A small helical binder at this site had to cover exposed hydrophobic side chains on the target's helices while accommodating the arginines and polar groups around them. The target was a STAS domain-containing protein from an Omnitrophica bacterium, and the binder was a 67-residue minibinder.

Target sequence: MSSENSKFDQESRVEDGIVIWEVNGALRQDNLGDLKKKLGKLLHEGHHYFIFDFEGLNALDSQGIGFFISALREIRSRNGRMVLIRVDAKFAALFELTLLNRVFEMFTDLETAKKSFGPVKDKEPV

Starting binder: MSKKEVFSAAEKVFSALFESQGLSLSEKLKNELKKEAKKIKTNEEYLDFLVDFEKKYPKVAKKEQKQ

Predicted starting complex, target first:
């Protein structure tokens, strides 16, 4: 029953003013609409700081990469910040080939990523 | 960020994107990509370029393939 959820799913929560967004399974074109809609809603609600957690992500195609590129630009246009954590070696290698490793901020774990948002904790709760 | 690295990286992104839509990255579009890549100096400019190119040029490629 191993790949009981080879389908894509995602969950988010807020910790210390940061949206922690887990993405699991295979991210394909037909999943992007819901992600885009949820991002728009979170930004409209005033969330500016995002950590995407890739630990459960098994597949990411070119259109899925396009989502994260667009998300990064949109978040930054609102003076926010987007960070990726637990990016598997195969995705990290792809990001290096495409120079996306120079635009995506990546950390190995949640605690390190949360520390990189230090000013958020000092300014105000959401 | 060197101009050749930017062009090579962007070509990989858009070749994969076009292929996923049943399109190919024509020599005309590669030349346009190379021209735009020469202008990129910062990581933020690269990000903006990728987003803007992704919106514009698949539509152009579709028009080129229609008869």
């Amino acid at each position: 029953m191993s790949s009981e959820n080879s389908k894509f799913d995602q969950e988010s929560r807020v910790e210390d003013g940061i949206v922690i967004w887990e993405v699991n399974g295979a991210l394909r074109q037909d999943n992007l609409g819901d992600l885009k809609k949820k991002l728009g809603k979170l930004l409209h609600e005033g969330h500016h700081y995002f950590i995407f957690d890739f630990e459960g992500l098994n597949a990411l195609d070119s259109q899925g990469i396009g989502f994260f590129i667009s998300a990064l630009r949109e978040i930054r246009s609102r003076n926010g910040r987007m960070v990726l954590i637990r990016v598997d070696a195969k995705f990290a290698a792809l990001f290096e080939l495409t120079l996306l490793n120079r635009v995506f901020e990546m950390f190995t774990d949640l605690e390190t990523a949360k520390k990189s948002f230090g000013p958020v904790k000092d300014k105000e709760p959401v | 960020m060197s101009k050749k690295e930017v062009f090579s990286a962007a070509e990989k992104v858009f070749s994969a994107l076009f292929e996923s839509q049943g399109l190919s990255l024509s020599e005309k579009l590669k030349n346009e990509l190379k021209k735009e890549a020469k202008k990129i100096k910062t990581n933020e400019e690269y990000l903006d370029f990728l987003v803007d190119f992704e919106k514009k040029y698949p539509k152009v490629a579709k028009k080129e393939q229609k008869q």

In the starting complex, binder helix 1 lay along target S62, L97, T98 and L99, and helix 3 reached across I69, L72 and R73. Binder E5 formed a salt bridge with target R102, as did D48 and D52 with R73. All structures and binding changes here came from computational prediction, and none was measured.

The first variant was V13I/Q21E/Y46W. In binder helix 1, V13 rested on target T98 and Q21 grazed Q63; in helix 3, Y46 hydrogen-bonded to the T98 backbone and leaned on L99. The predicted effect was a probable wash, and the starting design stayed. I13 and E21 kept the old contacts, while W46 bonded to the L99 backbone and added V103. Binder E44 and L47 picked up target R76, but L47 left I69 and R73, and S20 lost its bond to S62. Gains and losses may have cancelled.

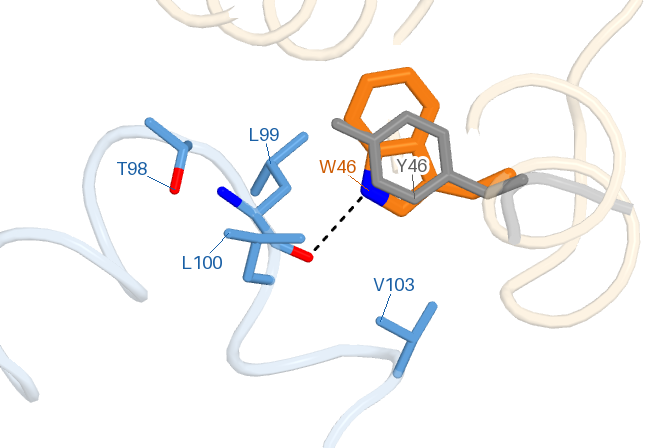
Y46W beside target T98, L99, L100 and V103, with the old side chain gray, the new one orange and target residues blue. Each close-up shows one of several predicted models, with close polar atoms joined by dashes; the text goes by what most predictions agree on, which may be fewer bonds.

V6T was tried at a helix 1 valine that only brushed target L99, and modelled binding held steady. The threonine brushed L99 too, and binder M1 settled against that leucine. So marginal a contact apparently tolerated a hydroxyl in place of a methyl. It was not kept.

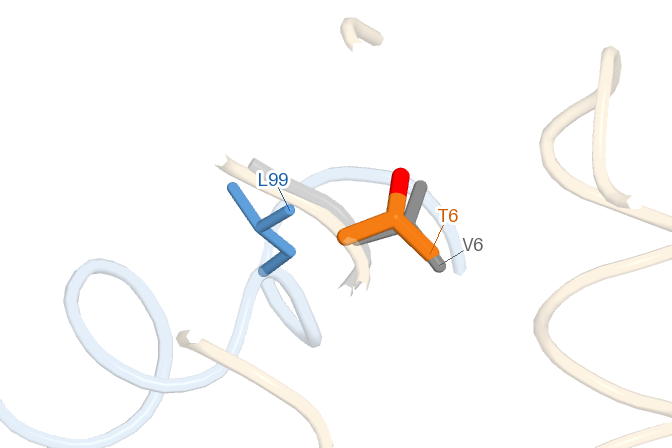
V6T with target L99.

In A16M/Q21K/F49L, the old A16 had a backbone hydrogen bond to target S62, Q21 skimmed Q63, and F49 in helix 3 had no lasting target contact. Introduced together, the mutations produced a predicted gain in binding and became the running best. M16 kept the bond and reached target L94, while K21 and L49 added no contacts. A longer nonpolar side chain covering a leucine was a plausible reason, though M16 was never tested alone.

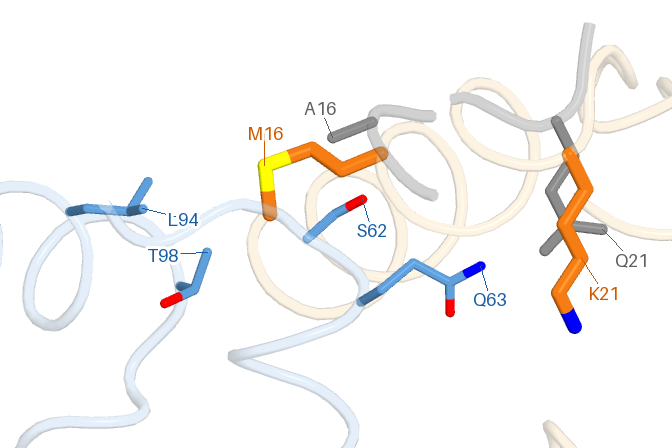
A16M and Q21K with target S62, Q63, L94 and T98.

Y46F removed the hydroxyl from a tyrosine that bonded to the target T98 backbone and lay against T98 and L99. With this mutation, the complex was predicted to be far less stable, and the tyrosine stayed. F46 held only L99, and binder K12 lost target L97. Tyrosine and tryptophan could each donate a hydrogen bond to the target backbone and phenylalanine could not, which suggested that this position needed a donor as well as a ring.

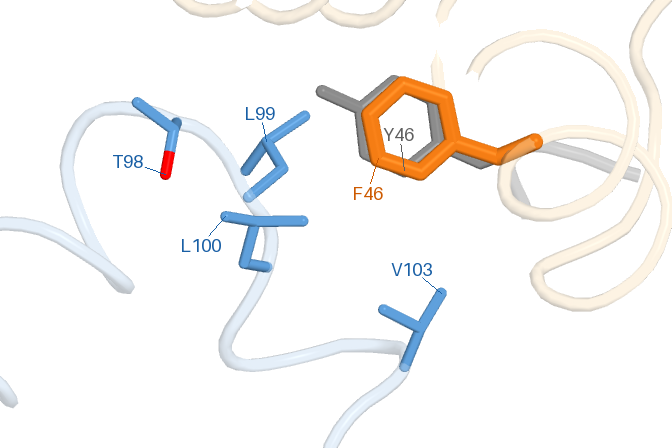
Y46F among target T98, L99, L100 and V103.

A9G took away a helix 1 methyl group that sat on target T98 and L99. The computed result was no change from the running best, so it was set aside. G9 was only in glancing contact with L97, T98 and L99, and binder E5 slipped off L99. The methyl evidently contributed little.

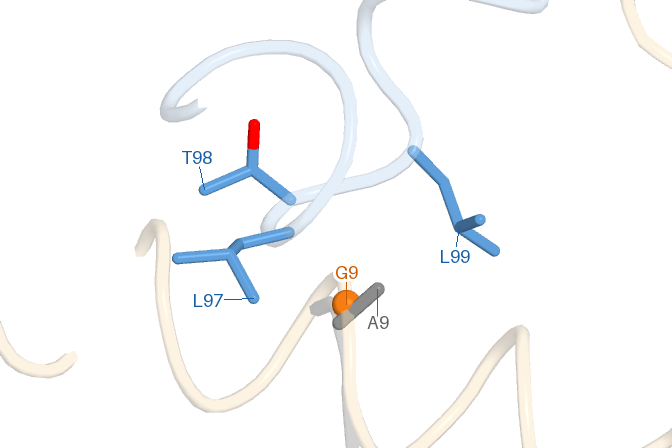
A9G facing target L97, T98 and L99.

E54Y replaced a helix 3 glutamate that made no consistent contact with the target. The prediction was a probable improvement, and the variant became the running best. Y54 lay over target G66 and I69 and hydrogen-bonded to the S62 backbone, while binder M16 gave up its own bond to S62. Glycine leaves an open patch on a helix, and the flat ring probably covered it while placing its hydroxyl at the polar edge.

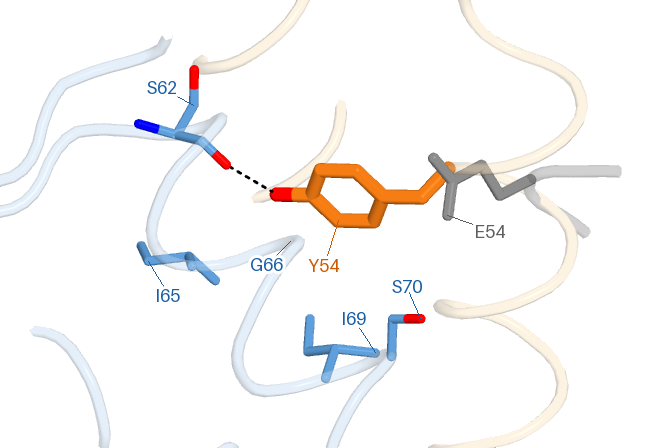
E54Y with target S62, I65, G66, I69 and S70.

L47Q was tried at a helix 3 leucine nestled against target L72, R73 and V103. Modelled binding dropped, and the leucine was retained. Q47 still touched L72 and V103 and formed hydrogen bonds to R76 and the I69 backbone, but lost R73. Those bonds probably did not repay the cost of taking an amide out of water and into a largely nonpolar hollow.

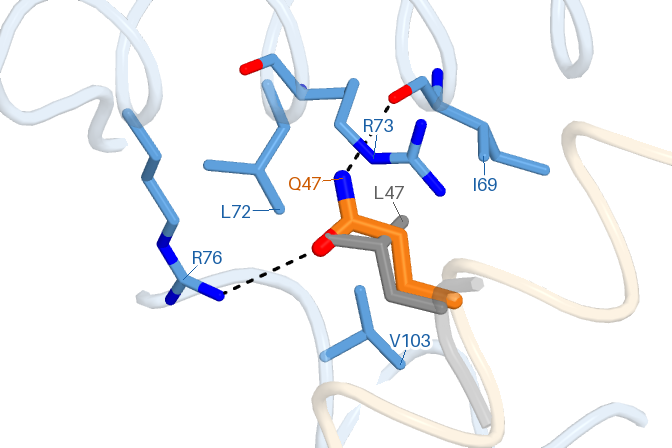
L47Q among target I69, L72, R73, R76 and V103.

S20A/L47M/V51M changed a serine lightly touching target S62 and Q63, the same leucine, and a helix 3 valine resting on R73. In the running best, the set produced a predicted loss in binding and was dropped. A20 made no contact, M47 kept L72 and V103, and M51 moved to I69 and S70, so neither methionine covered R73. Binder Y54 gained a bond to the G66 backbone but left I69. The longer side chains may have disturbed the seating of helix 3, although no single mutation could be blamed.

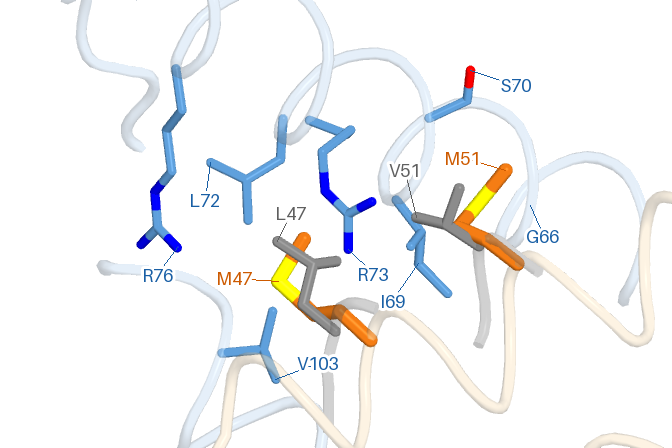
L47M and V51M with target G66, I69, S70, L72, R73, R76 and V103.

Q65K altered a glutamine near the binder's C terminus, clear of the target. The complex was expected to be as stable as before, and the mutation was not adopted. K65 also stayed clear, so its charge presumably found no partner. A new contact between binder L17 and target Q63 brought no evident benefit.

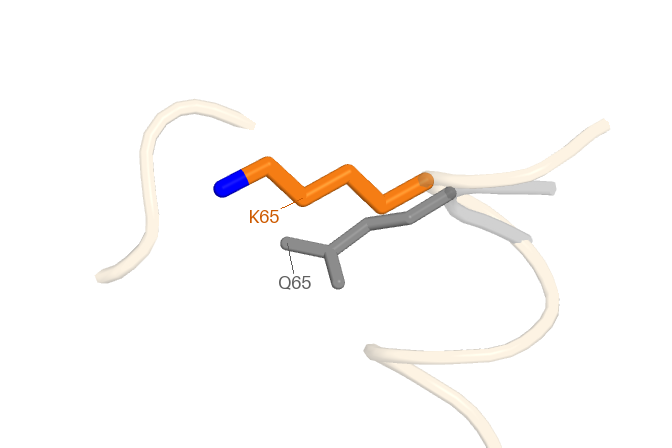
Q65K, with no target residue near enough to be drawn.

A9W/L47S/L50I changed three interface residues: A9 lay on target T98 and L99, L47 on L72, R73 and V103, and L50 on I69. The computed outcome was a large regression from the running best, and the variant was discarded. The binder could no longer be placed reliably, leaving no new contacts to read. Tryptophan may have overfilled a tight space, serine may have emptied the hollow at L72, or isoleucine may have fitted poorly against I69.

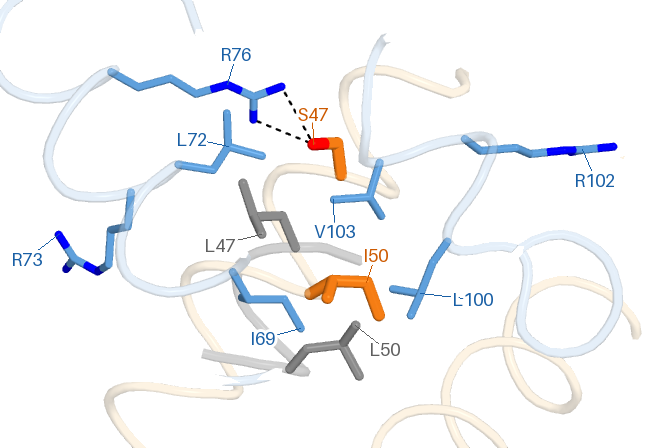
L47S and L50I with target I69, L72, R73, R76, L100, R102 and V103.

S8K lengthened a helix 1 serine that did not engage the target. It was predicted to be a probable wash and was left out. The lysine found no target contact either, as would be expected if it pointed into solvent.

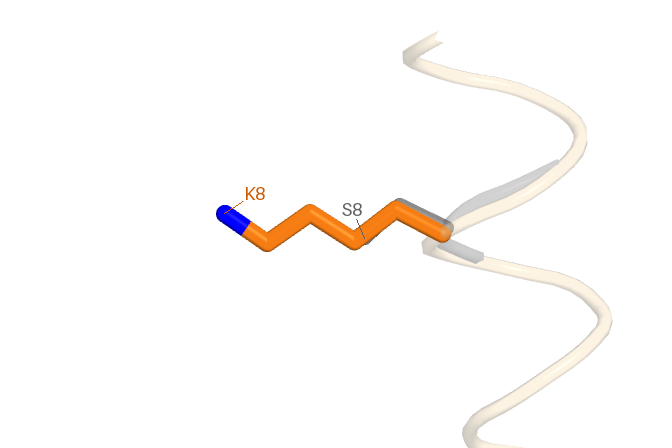
S8K, with no target residue close enough to show.

V13I was then tried alone, at the valine resting on target T98. Binding held steady in the model, and the valine stayed. I13 kept T98 and extended to L100, and binder L17 touched target Q63. As the first variant had hinted, there seemed to be room for an extra carbon but little reward for it.

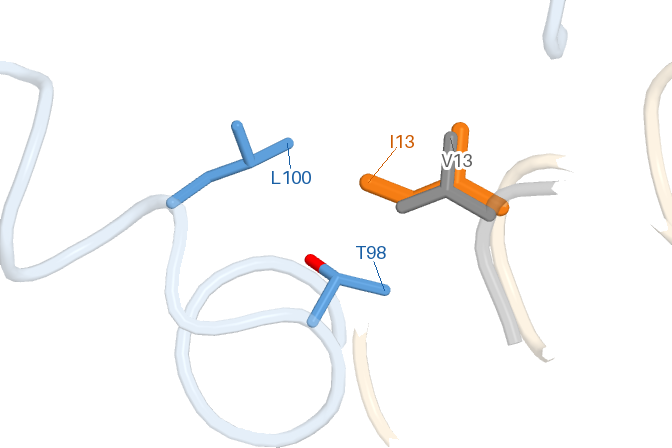
V13I against target T98 and L100.

In A9E/L17E/Y57F, the old A9 sat on target T98 and L99, L17 lay against S62, and Y57 in helix 3 grazed Q63. The combination produced a large predicted loss in binding and was rejected. No dependable binding arrangement emerged. Burying carboxylates where two nonpolar side chains had met the target was a likely cost, but neither was separated from the other or from Y57F.

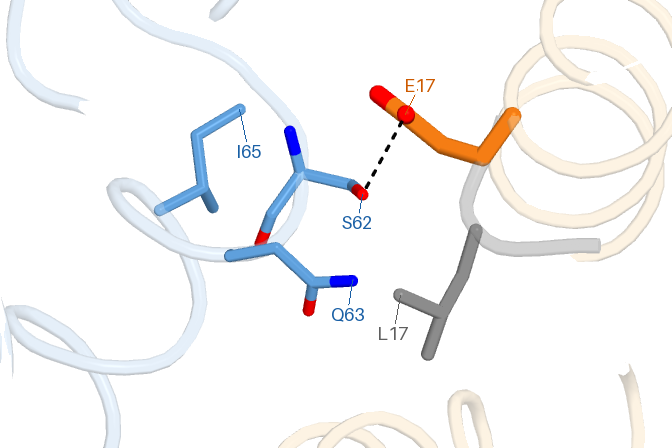
L17E with target S62, Q63 and I65.

A9G/E11A/N43P involved the alanine on target T98 and L99, a helix 1 glutamate without target contacts, and an asparagine that lay against R102 and bonded to its backbone. With these mutations, the complex was predicted to be more stable, and all three entered the running best. G9 only skimmed L97, T98 and L99, A11 touched nothing on the target, and P43 brushed R102 and V103. Binder L47 and V51 both gained target I69. Proline often suits the first turn of a helix and may have settled helix 3. A9G alone had been neutral earlier, but the source of the gain was not isolated.

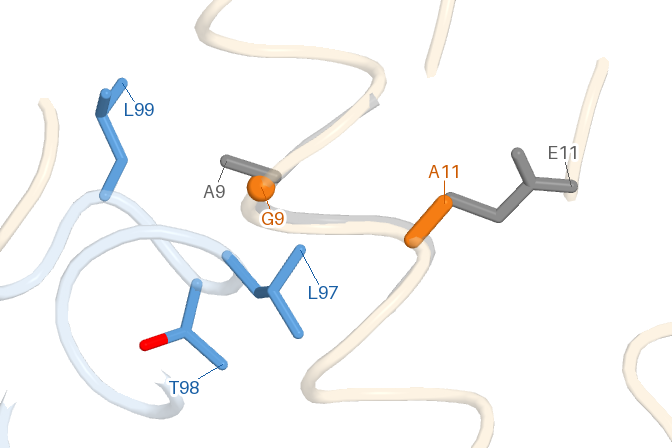
A9G and E11A with target L97, T98 and L99.

F7Y/E19G/S20G fell within helix 1, where F7 and E19 had no regular target contact and S20 just reached target S62. The prediction was a large regression from the running best, which therefore stood. None of the new residues engaged the target. Binder E5 lost L99 and K12 lost T98, although D52 regained its salt bridge with R73. Adjacent glycines may have loosened the helix, or the added hydroxyl at position 7 may have upset the binder's own packing.

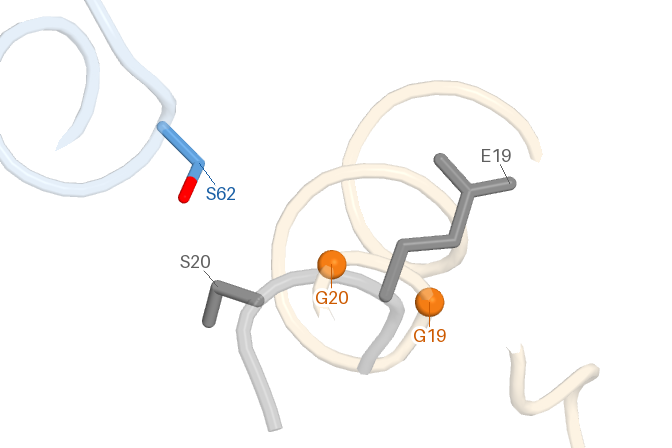
S20G and E19G with target S62.

S20G/S24E/N31K combined the same serine near target S62 with a loop serine and a helix 2 asparagine, both away from the interface. The modelled effect was a probable wash, and the variant was not carried forward. None of the three new residues contacted the target. Glycine at 20 thus seemed tolerable, pointing the previous loss toward F7Y, E19G or the pairing of glycines.

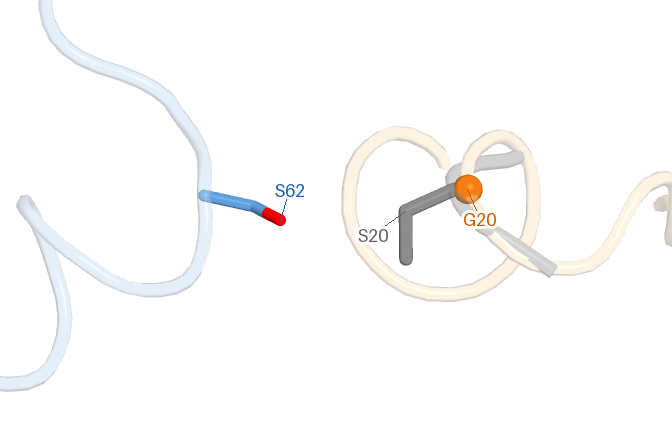
S20G near target S62.

Y57Q was tried at the helix 3 tyrosine that grazed target Q63. Predicted binding dropped, and the tyrosine was kept. Q57 made no lasting target contact. Losing so faint a touch hardly explained the drop; the ring may have supported the binder's own fold.

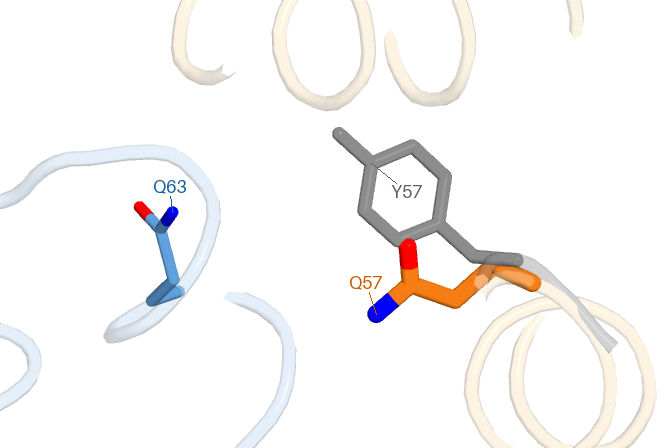
Y57Q near target Q63.

K28R exchanged a helix 2 lysine that lay away from the target. Introduced into the running best, it produced no net change in computed binding and was not kept. R28 carried the same charge and was likewise out of contact, which probably left the interface undisturbed.

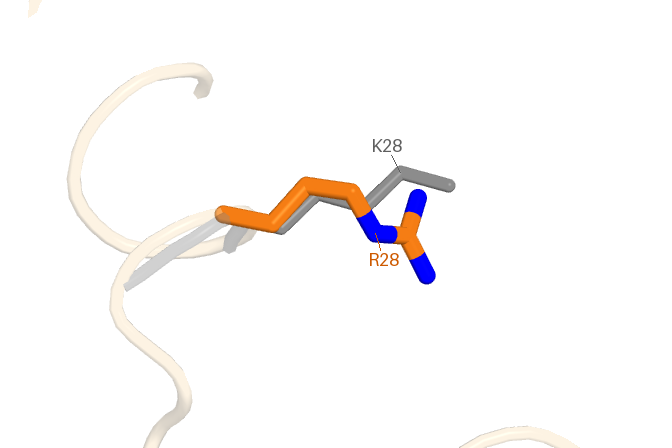
K28R, with no target residue within drawing range.

The best design overall carried A9G/E11A/A16M/Q21K/N43P/F49L/E54Y. It was predicted to bind far better than the starting design, with a confidently modelled interface.

Final binder: MSKKEVFSGAAKVFSMLFESKGLSLSEKLKNELKKEAKKIKTPEEYLDLLVDFYKKYPKVAKKEQKQ

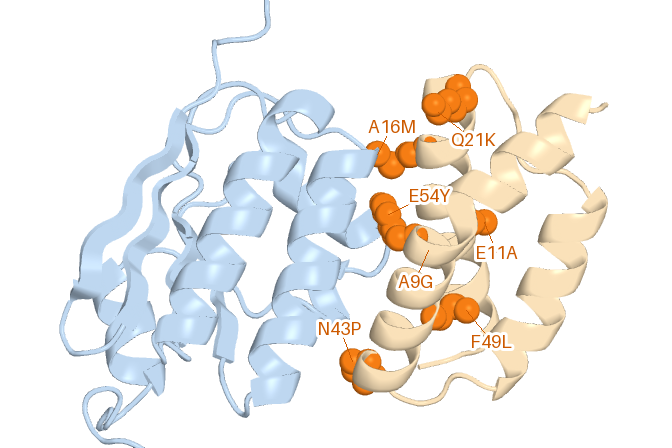
The whole final complex, with the target pale blue, the binder pale orange and side chains that differ from the start as orange spheres.

For this target, the predictions favored a binder anchored by helix 3. Position 46 needed an aromatic side chain able to hydrogen-bond to the target backbone at T98 or L99, and tyrosine at 54 paid off by covering G66 and I69 and bonding to S62. Between them, leucine at 47 suited the hollow formed by I69, L72, R73 and V103, with L50 and V51 alongside on I69. On helix 1, the favored pattern was a small residue at 9, valine or isoleucine at 13 on T98, and nonpolar residues at 16 and 17, with methionine reaching L94. Binder E5 and D48 remained paired with target R102 and R73, though neither was varied.

The predictions argued against removing the donor at 46, making 47 polar or replacing Y57 with glutamine. Less certainly, since these came in combinations, they disfavored bulk or charge at 9, charge at 17, methionines at 47 and 51, and consecutive glycines in helix 1. Swapping polar residues for charged ones away from the interface brought no predicted gain.